# Nanobody design against holo-[acyl-carrier-protein] synthase

The target was holo-[acyl-carrier-protein] synthase from Actinomycetota.

Target sequence: MIRGIGVDAVDIERFRTSLGRTPSMRGRLFTEQELADVAEQVDQVRSLAARFAAREAVMKAMGLGLGAFGFHEVWVSRSTSGAPLLHVTGRAAELAVDRGITSWHLSLTHTDLVAIAYVVAE

Starting nanobody, numbered sequentially along the chain: EVQLVESGGGLVQPGGSLRLSCAASGFTDGFIYTAWFRQAPGKEREGVSGISVFSGSTYYADSVKGRFTISSDNAKNTVYLQMNSLRPEDTAVYYCARTPNIGTSLVNPDAWDYWGKGTLVTVSS

The predicted pose of the binder on its target:
């Protein structure tokens, strides 16, 4: 039973400008694992924007107001096939349990301009 | 010195429209969210709408969904609240707020670090 759906879109150049203005923001928004996962990419910003969008999409899927949990409590990893996997921990996990959510599904995509995350909570 | 300045408040009849502006200056640290709060006489300050600086994602209190639209112009470092179909219960002082913190909430004004001085919106016939 679908408990929620969330979608978020991030303007990649807006995101790049925002990160460039505040270098410490990378560590504030993303886990060390996420930063490591994108470290070898020529342009990391597209992948980071998609991971930010994933957090926003999780908030929307749970029907939560903005900023209901810490950004390190939700993160994205890669499966062995390269598919993105969503991890929900801490307070975010507690909120999910309270809402009857037992599993998460994630899809990410981007163009040159926009990164998009789709999240389904079951 | 960090500063948030609201403008665009005023007196309007029910069913009318207003656009509020929140101009930010002096902010050197990154911010994720800017939000509008309001406080009616005799009531606690309540969250109205928020927007993410990084994604442009928008958030609305149920009482204003479909009537209010939040937007931003990052080049001008300004956030707008377009208020349509105004009702007498929308009468309040409207404040914009920012926080550098992660994990904040529209339902908890104490989680927001920087506030403007407010702009009065009065909706009456």
């Amino acid at each position: 039973m679908i408990r929620g759906i969330g979608v978020d879109a991030v303007d990649i150049e807006r995101f790049r400008t925002s990160l460039g203005r505040t270098p410490s923001m990378r560590g504030r928004l993303f886990t060390e694992q996420e930063l490591a996962d994108v470290a070898e990419q020529v342009d990391q910003v597209r992948s980071l924007a998609a991971r930010f969008a994933a957090r926003e999409a999780v908030m929307k899927a749970m029907g939560l107001g903005l900023g209901a949990f810490g950004f390190h409590e939700v993160w994205v990893s890669r499966s062995t096939s390269g598919a993105p996997l969503l991890h929900v921990t801490g307070r975010a996990a507690e909120l999910a349990v309270d809402r009857g959510i037992t599993s998460w599904h994630l899809s990410l995509t981007h163009t040159d301009l926009v990164a998009i995350a789709y999240v389904v909570a079951e | 010195e960090v500063q948030l300045v609201e403008s665009g408040g005023g007196l309007v009849q029910p069913g009318g429209s207003l656009r509020l502006s929140c101009a930010a200056s002096g902010f050197t640290d990154g911010f994720i969210y800017t939000a509008w709060f309001r406080q009616a006489p005799g009531k606690e300050r309540e969250g109205v709408s928020g927007i993410s600086v990084f994604s442009g994602s928008t958030y609305y209190a149920d009482s204003v969904k479909g009537r209010f639209t939040i937007s931003s112009d990052n080049a001008k470092n300004t956030v707008y609240l377009q208020m349509n179909s105004l009702r007498p219960e929308d009468t309040a002082v409207y404040y914009c707020a920012r926080t550098p913190n992660i994990g904040t909430s529209l339902v908890n004004p104490d989680a927001w670090d920087y506030w403007g001085k407010g702009t009065l919106v009065t909706v009456s016939s």

All structures and effects on binding were computed, and none was tested experimentally.

## CDR3 and CDR1 contacts

The first design made the CDR3 edit p.Ile102Leu, and predicted binding was about the same as for the starting nanobody, which remained the reference. Isoleucine had packed against target Gly70 and Phe71, while leucine kept only Phe71. Either aliphatic shape appeared to suit that ring.

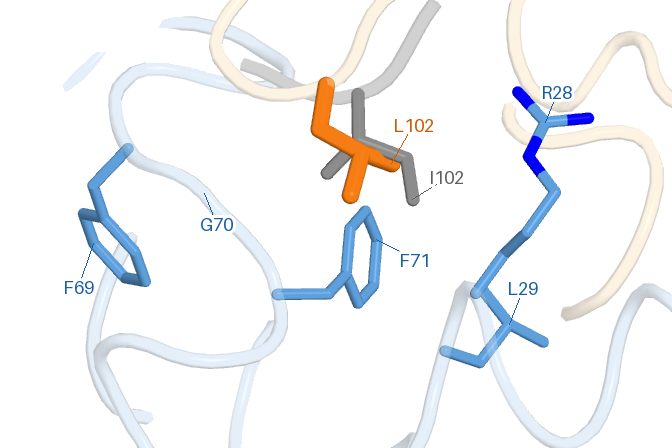
The p.Ile102Leu edit near target Leu29, Gly70 and Phe71, with the old side chain gray, the new one orange and target residues blue. Each close-up shows one of several predicted models, with close polar atoms joined by dashes; the text follows the consensus of the predictions, so the two can differ.

With p.Thr104Ile, also in CDR3, predicted binding was essentially unchanged, and the edit was not kept. Threonine had formed a backbone-to-backbone hydrogen bond with target Gly67. Isoleucine preserved it, added another to Ala68 and packed against Gly67, without any evident benefit.

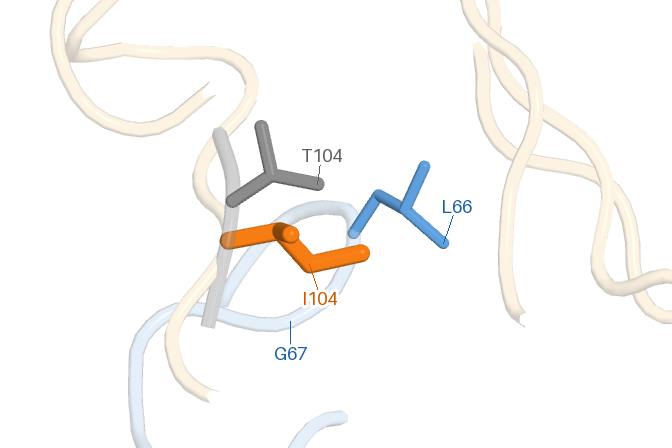
The p.Thr104Ile edit beside target Leu66 and Gly67.

The CDR1 edit p.Ile32Phe weakened predicted binding and was dropped. Isoleucine had rested against target Met25, Leu29 and Phe71. The variant could not be placed reliably, but a rigid ring may have been too bulky for this hydrophobic patch.

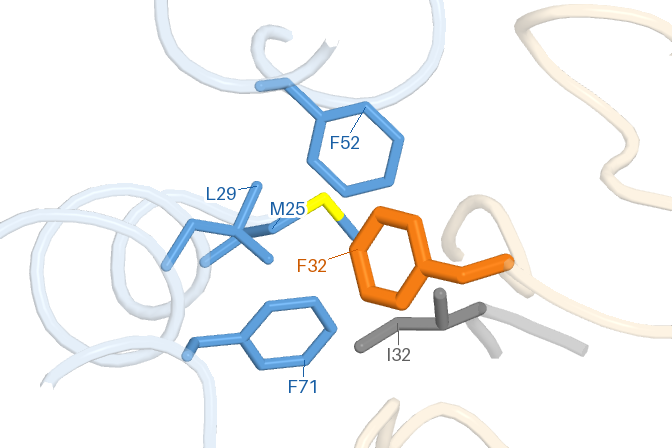
The p.Ile32Phe edit among target Met25, Leu29, Phe52 and Phe71.

Predicted binding was stronger with p.Pro100Thr in CDR3, and this design became the reference. Proline had made a backbone hydrogen bond to target Arg28, which threonine only grazed. Binder Ser57 gained a hydrogen bond to target Lys60, while binder Ser55 left target Phe52 and framework Ser72 lost its bond to target Arg14. These contacts did not clearly explain the gain; removing proline's constraint may have let the loop settle differently.

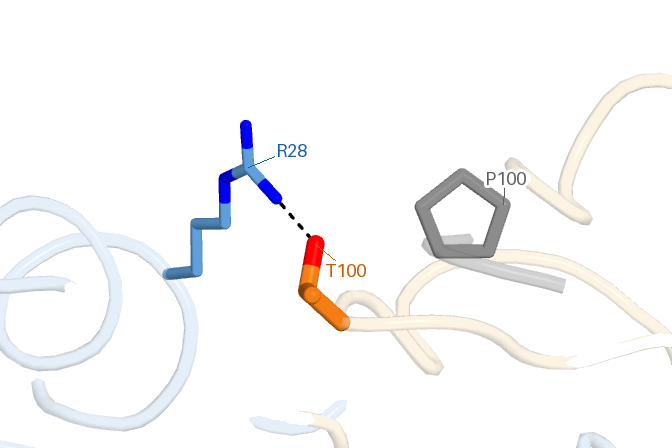
The p.Pro100Thr edit next to target Arg28.

## CDR2 and the edge of CDR1

In CDR2, p.Phe54Glu made predicted binding much weaker and was discarded. Phenylalanine had packed against target Val10, Arg14, Phe15, Ser18, Met25 and Phe52, with a backbone-to-backbone hydrogen bond to Asp11. No dependable pose emerged for glutamate, whose charge probably suited this largely nonpolar pocket poorly.

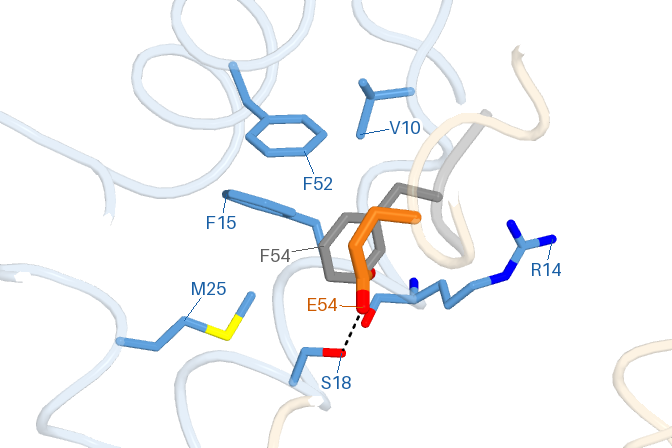
The p.Phe54Glu edit among target Val10, Arg14, Phe15, Ser18, Met25 and Phe52.

The neighboring edit p.Ser55Lys also gave far weaker predicted binding and was set aside. Serine had hydrogen-bonded to target Asp8 and Glu56, and the variant's placement was uncertain. Although lysine could pair with acids in principle, it may have been too long here, or repelled by target Lys60.

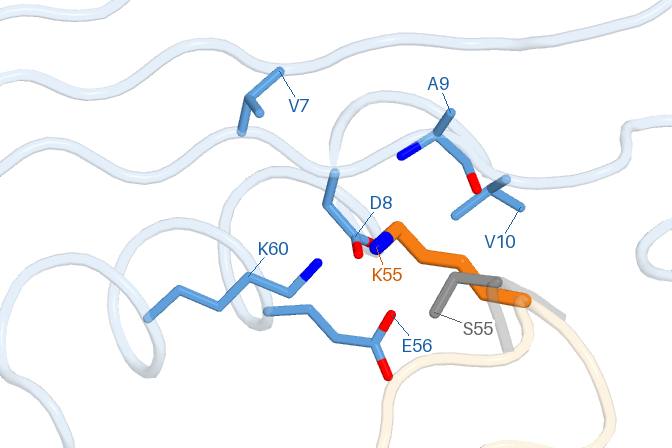
The p.Ser55Lys variant laid onto the earlier design's pose, near target Asp8, Val10, Glu56 and Lys60.

For p.Asp29Gln in CDR1, predicted binding was weaker, so the reference stood. Aspartate had only brushed target Thr22, whereas glutamine packed against it, and binder Ile102 gained contact with target Arg28. The added contacts did not account for the decline.

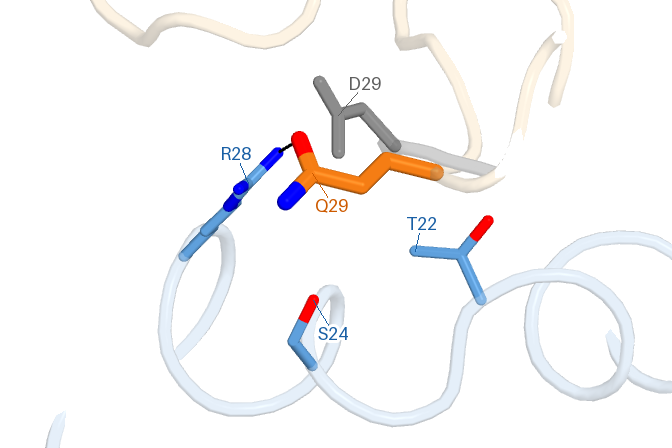
The p.Asp29Gln edit near target Thr22, Ser24 and Arg28, with the old binder laid onto the new pose.

## Around target Glu56 and Leu66

The CDR2 edit p.Ser52Asn weakened predicted binding sharply and was not retained. Asparagine kept serine's hydrogen bond to target Glu56 and also pressed against target Phe52. Binder Ile32 and Phe54 lost that ring while Ser55 gained it, and a hydrogen bond to target Glu56 passed from binder Ser55 to Tyr59. The larger side chain seemed to have displaced its neighbors.

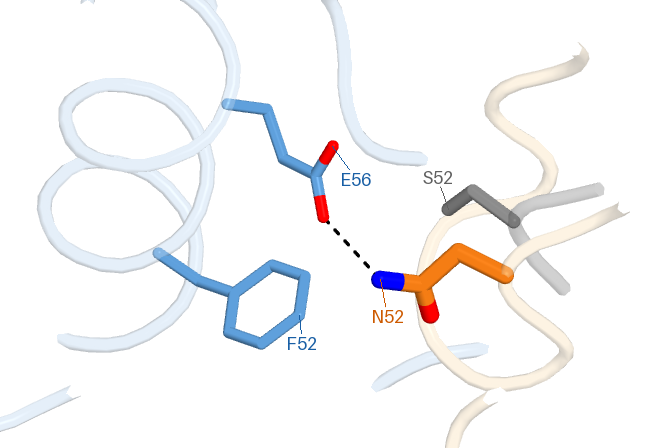
The p.Ser52Asn edit beside target Phe52 and Glu56.

Predicted binding held roughly level with p.Tyr59Val in CDR2, leaving the reference in place. Valine packed on target Leu66 as tyrosine had, although binder Trp112 lost contact with that leucine. The tyrosine hydroxyl appeared dispensable.

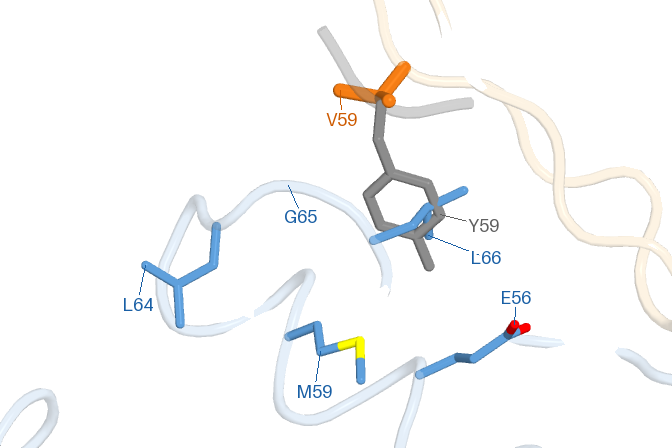
The p.Tyr59Val edit near target Glu56, Met59 and Leu66.

A design combining p.Tyr33Ser in CDR1 with p.Asp113Asn in CDR3 had much weaker predicted binding and was dropped. Tyrosine had hydrogen-bonded to target Glu56 and packed on Leu66; serine kept only the packing. Binder position 113 had no stable target contact before or after. The lost bond was a plausible cause, though the pair could not be separated.

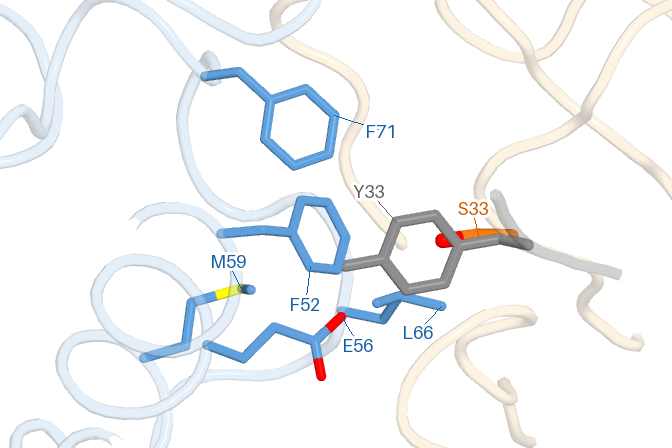
The p.Tyr33Ser edit near target Glu56, Leu66 and Phe71.

On its own, p.Tyr33Ile left predicted binding far weaker too, and was rejected. The model found no reliable arrangement for this variant. Isoleucine offered a nonpolar surface for target Leu66 but no hydroxyl for Glu56, suggesting that hydrophobicity alone was insufficient.

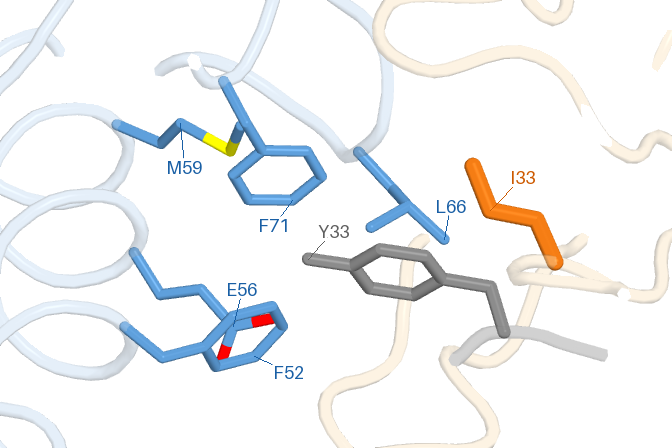
The p.Tyr33Ile edit among target Phe52, Glu56, Met59, Leu66 and Phe71.

Pairing p.Tyr33Asn with the CDR3 edit p.Leu106Val greatly weakened predicted binding, and neither was kept. Both original residues had packed on target Leu66, and the new complex was too uncertain to assign contacts. Asparagine could donate a hydrogen bond but probably lacked tyrosine's reach toward target Glu56. The shorter valine may also have contributed.

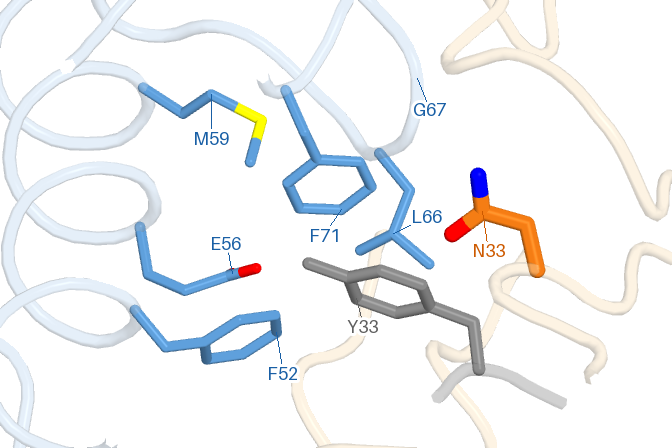
The p.Tyr33Asn edit near target Glu56, Leu66, Gly67 and Phe71.

Predicted binding was far weaker with p.Ser52Arg in CDR2, which was also discarded. The small serine had bonded to target Glu56, while the arginine variant yielded no trustworthy pose. As with asparagine, lack of room seemed likely, even with a complementary charge.

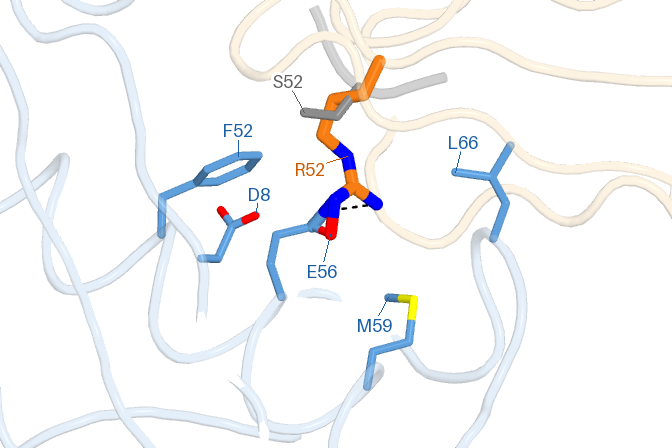
The p.Ser52Arg edit near target Asp8, Phe52 and Glu56.

## The target's Gly65–Phe71 loop

Back in CDR3, p.Ile102Asp gave weaker predicted binding and was not adopted. In the reference, isoleucine had packed on target Met59, Gly67 and Phe71. Aspartate touched Gly70 and Phe71 and hydrogen-bonded to the latter's backbone. Among other shifts, binder Tyr33 lost its bond to target Glu56, and binder Ser57 switched from target Lys60 to Glu56. Since leucine had been tolerated, the site appeared to prefer nonpolar side chains.

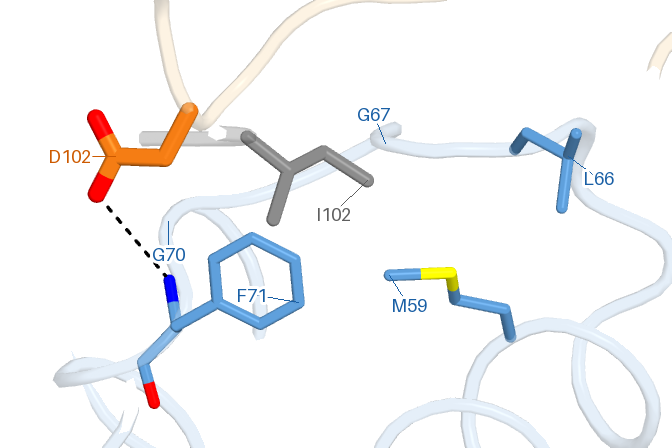
The p.Ile102Asp edit near target Met59, Gly67, Gly70 and Phe71.

The CDR2 edit p.Tyr59Phe strengthened predicted binding, making this design the reference. Tyrosine had packed only on target Leu66, whereas phenylalanine also reached target Glu56, Met59 and Gly65. Losing the hydroxyl may have let the ring sit more closely, covering a surface that valine had been too small to span.

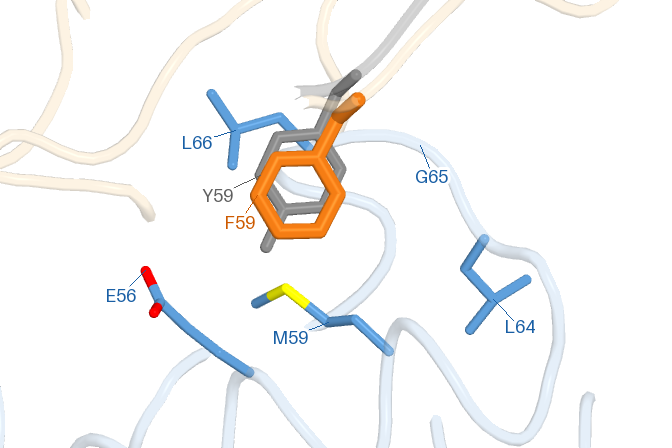
The p.Tyr59Phe edit among target Glu56, Met59, Gly65 and Leu66.

## CDR2 near target Arg14

With p.Phe54Val in CDR2, predicted binding was weaker, and phenylalanine stayed. Valine still touched target Phe15 and Phe52 but lost Val10, Arg14, Ser18, Met25 and the backbone bond to Asp11. Binder Ser55 also lost its bond to target Asp8. A small nonpolar residue apparently underfilled the pocket, though it cost less than glutamate had.

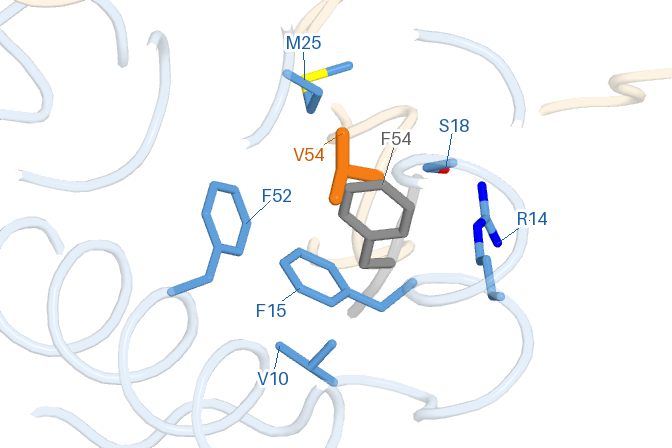
The p.Phe54Val edit among target Val10, Arg14, Phe15, Met25 and Phe52.

Together, the CDR2 edits p.Gly50Leu and p.Val53Glu gave stronger predicted binding, and both entered the reference. Leucine packed on target Leu66, which glycine had scarcely reached, and glutamate turned a glancing contact with target Arg14 into a salt bridge. Binder Phe59 gained packing on target Lys60, and binder Leu106 a backbone-to-backbone bond with target Gly67, while binder Ser55 lost its bond to target Asp8. Both edits made chemical sense, but neither was tried alone.

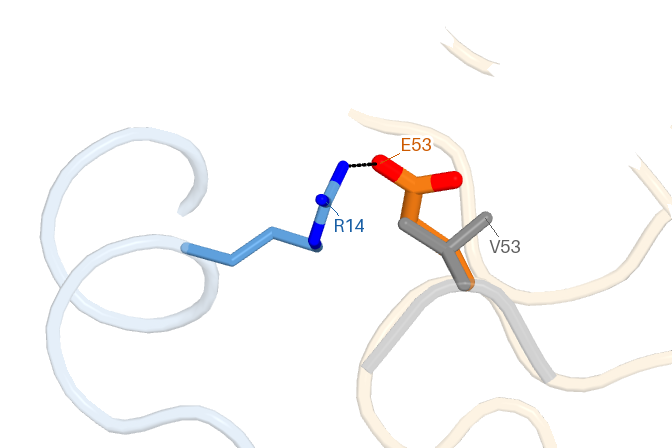
The p.Val53Glu edit beside target Arg14.

The combination of p.Thr28Asp in CDR1 and p.Phe54Asp in CDR2 made predicted binding much weaker and was not carried forward. Binder Asp28 formed a salt bridge with target Arg21, which threonine had hardly contacted. Binder Asp54 formed another with target Arg14 and kept the backbone bond to Asp11, but gave up Phe15, Ser18, Met25 and Phe52. Binder Ile32, Phe59 and Thr100 also lost contacts. The earlier edits at position 54 pointed to the missing ring as the likely cause, although it was not isolated here.

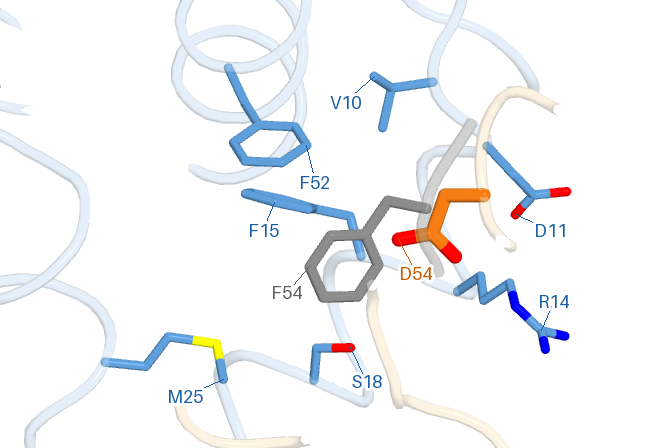
The p.Phe54Asp edit near target Asp11, Arg14, Phe15, Met25 and Phe52.

## The interface as a whole

The best design carried p.Gly50Leu, p.Val53Glu, p.Tyr59Phe and p.Pro100Thr. Its interface was modeled with confidence, and its predicted binding was far stronger than that of the starting nanobody.

Final sequence: EVQLVESGGGLVQPGGSLRLSCAASGFTDGFIYTAWFRQAPGKEREGVSLISEFSGSTFYADSVKGRFTISSDNAKNTVYLQMNSLRPEDTAVYYCARTTNIGTSLVNPDAWDYWGKGTLVTVSS

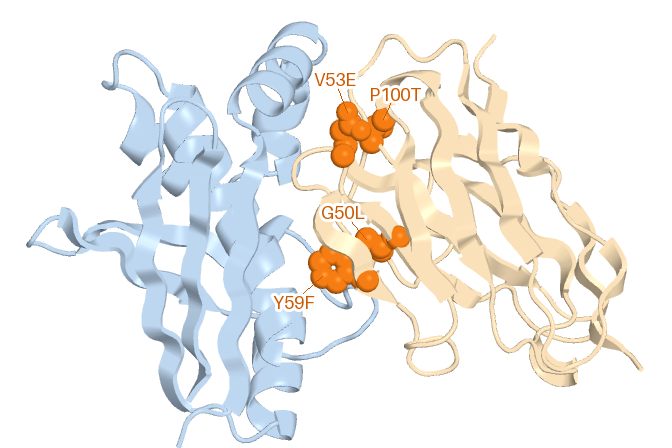
The whole final complex, with the target pale blue, the binder pale orange and side chains that differ from the start as orange spheres.

The predictions favored an aromatic ring at binder position 54, filling the pocket by target Phe15, Met25 and Phe52. Around target Glu56, they favored hydrogen bonds from binder Tyr33 and from small serines at 52 and 55. The target's Met59 and Leu66 surface suited phenylalanine at binder position 59, and its Leu29 and Phe71 patch suited aliphatic residues at binder positions 32 and 102. Threonine was preferred to proline at binder position 100. Binder Leu50 against target Leu66 and binder Glu53 against target Arg14 were supported as a pair.

The changes to avoid, on these predictions, were enlarging binder residues 32, 52 or 55, replacing Tyr33 with a smaller side chain, shrinking Phe54, putting an acid at 54 or 102, and swapping Asp29 for glutamine. New salt bridges and hydrogen bonds did not appear to compensate for lost hydrophobic packing.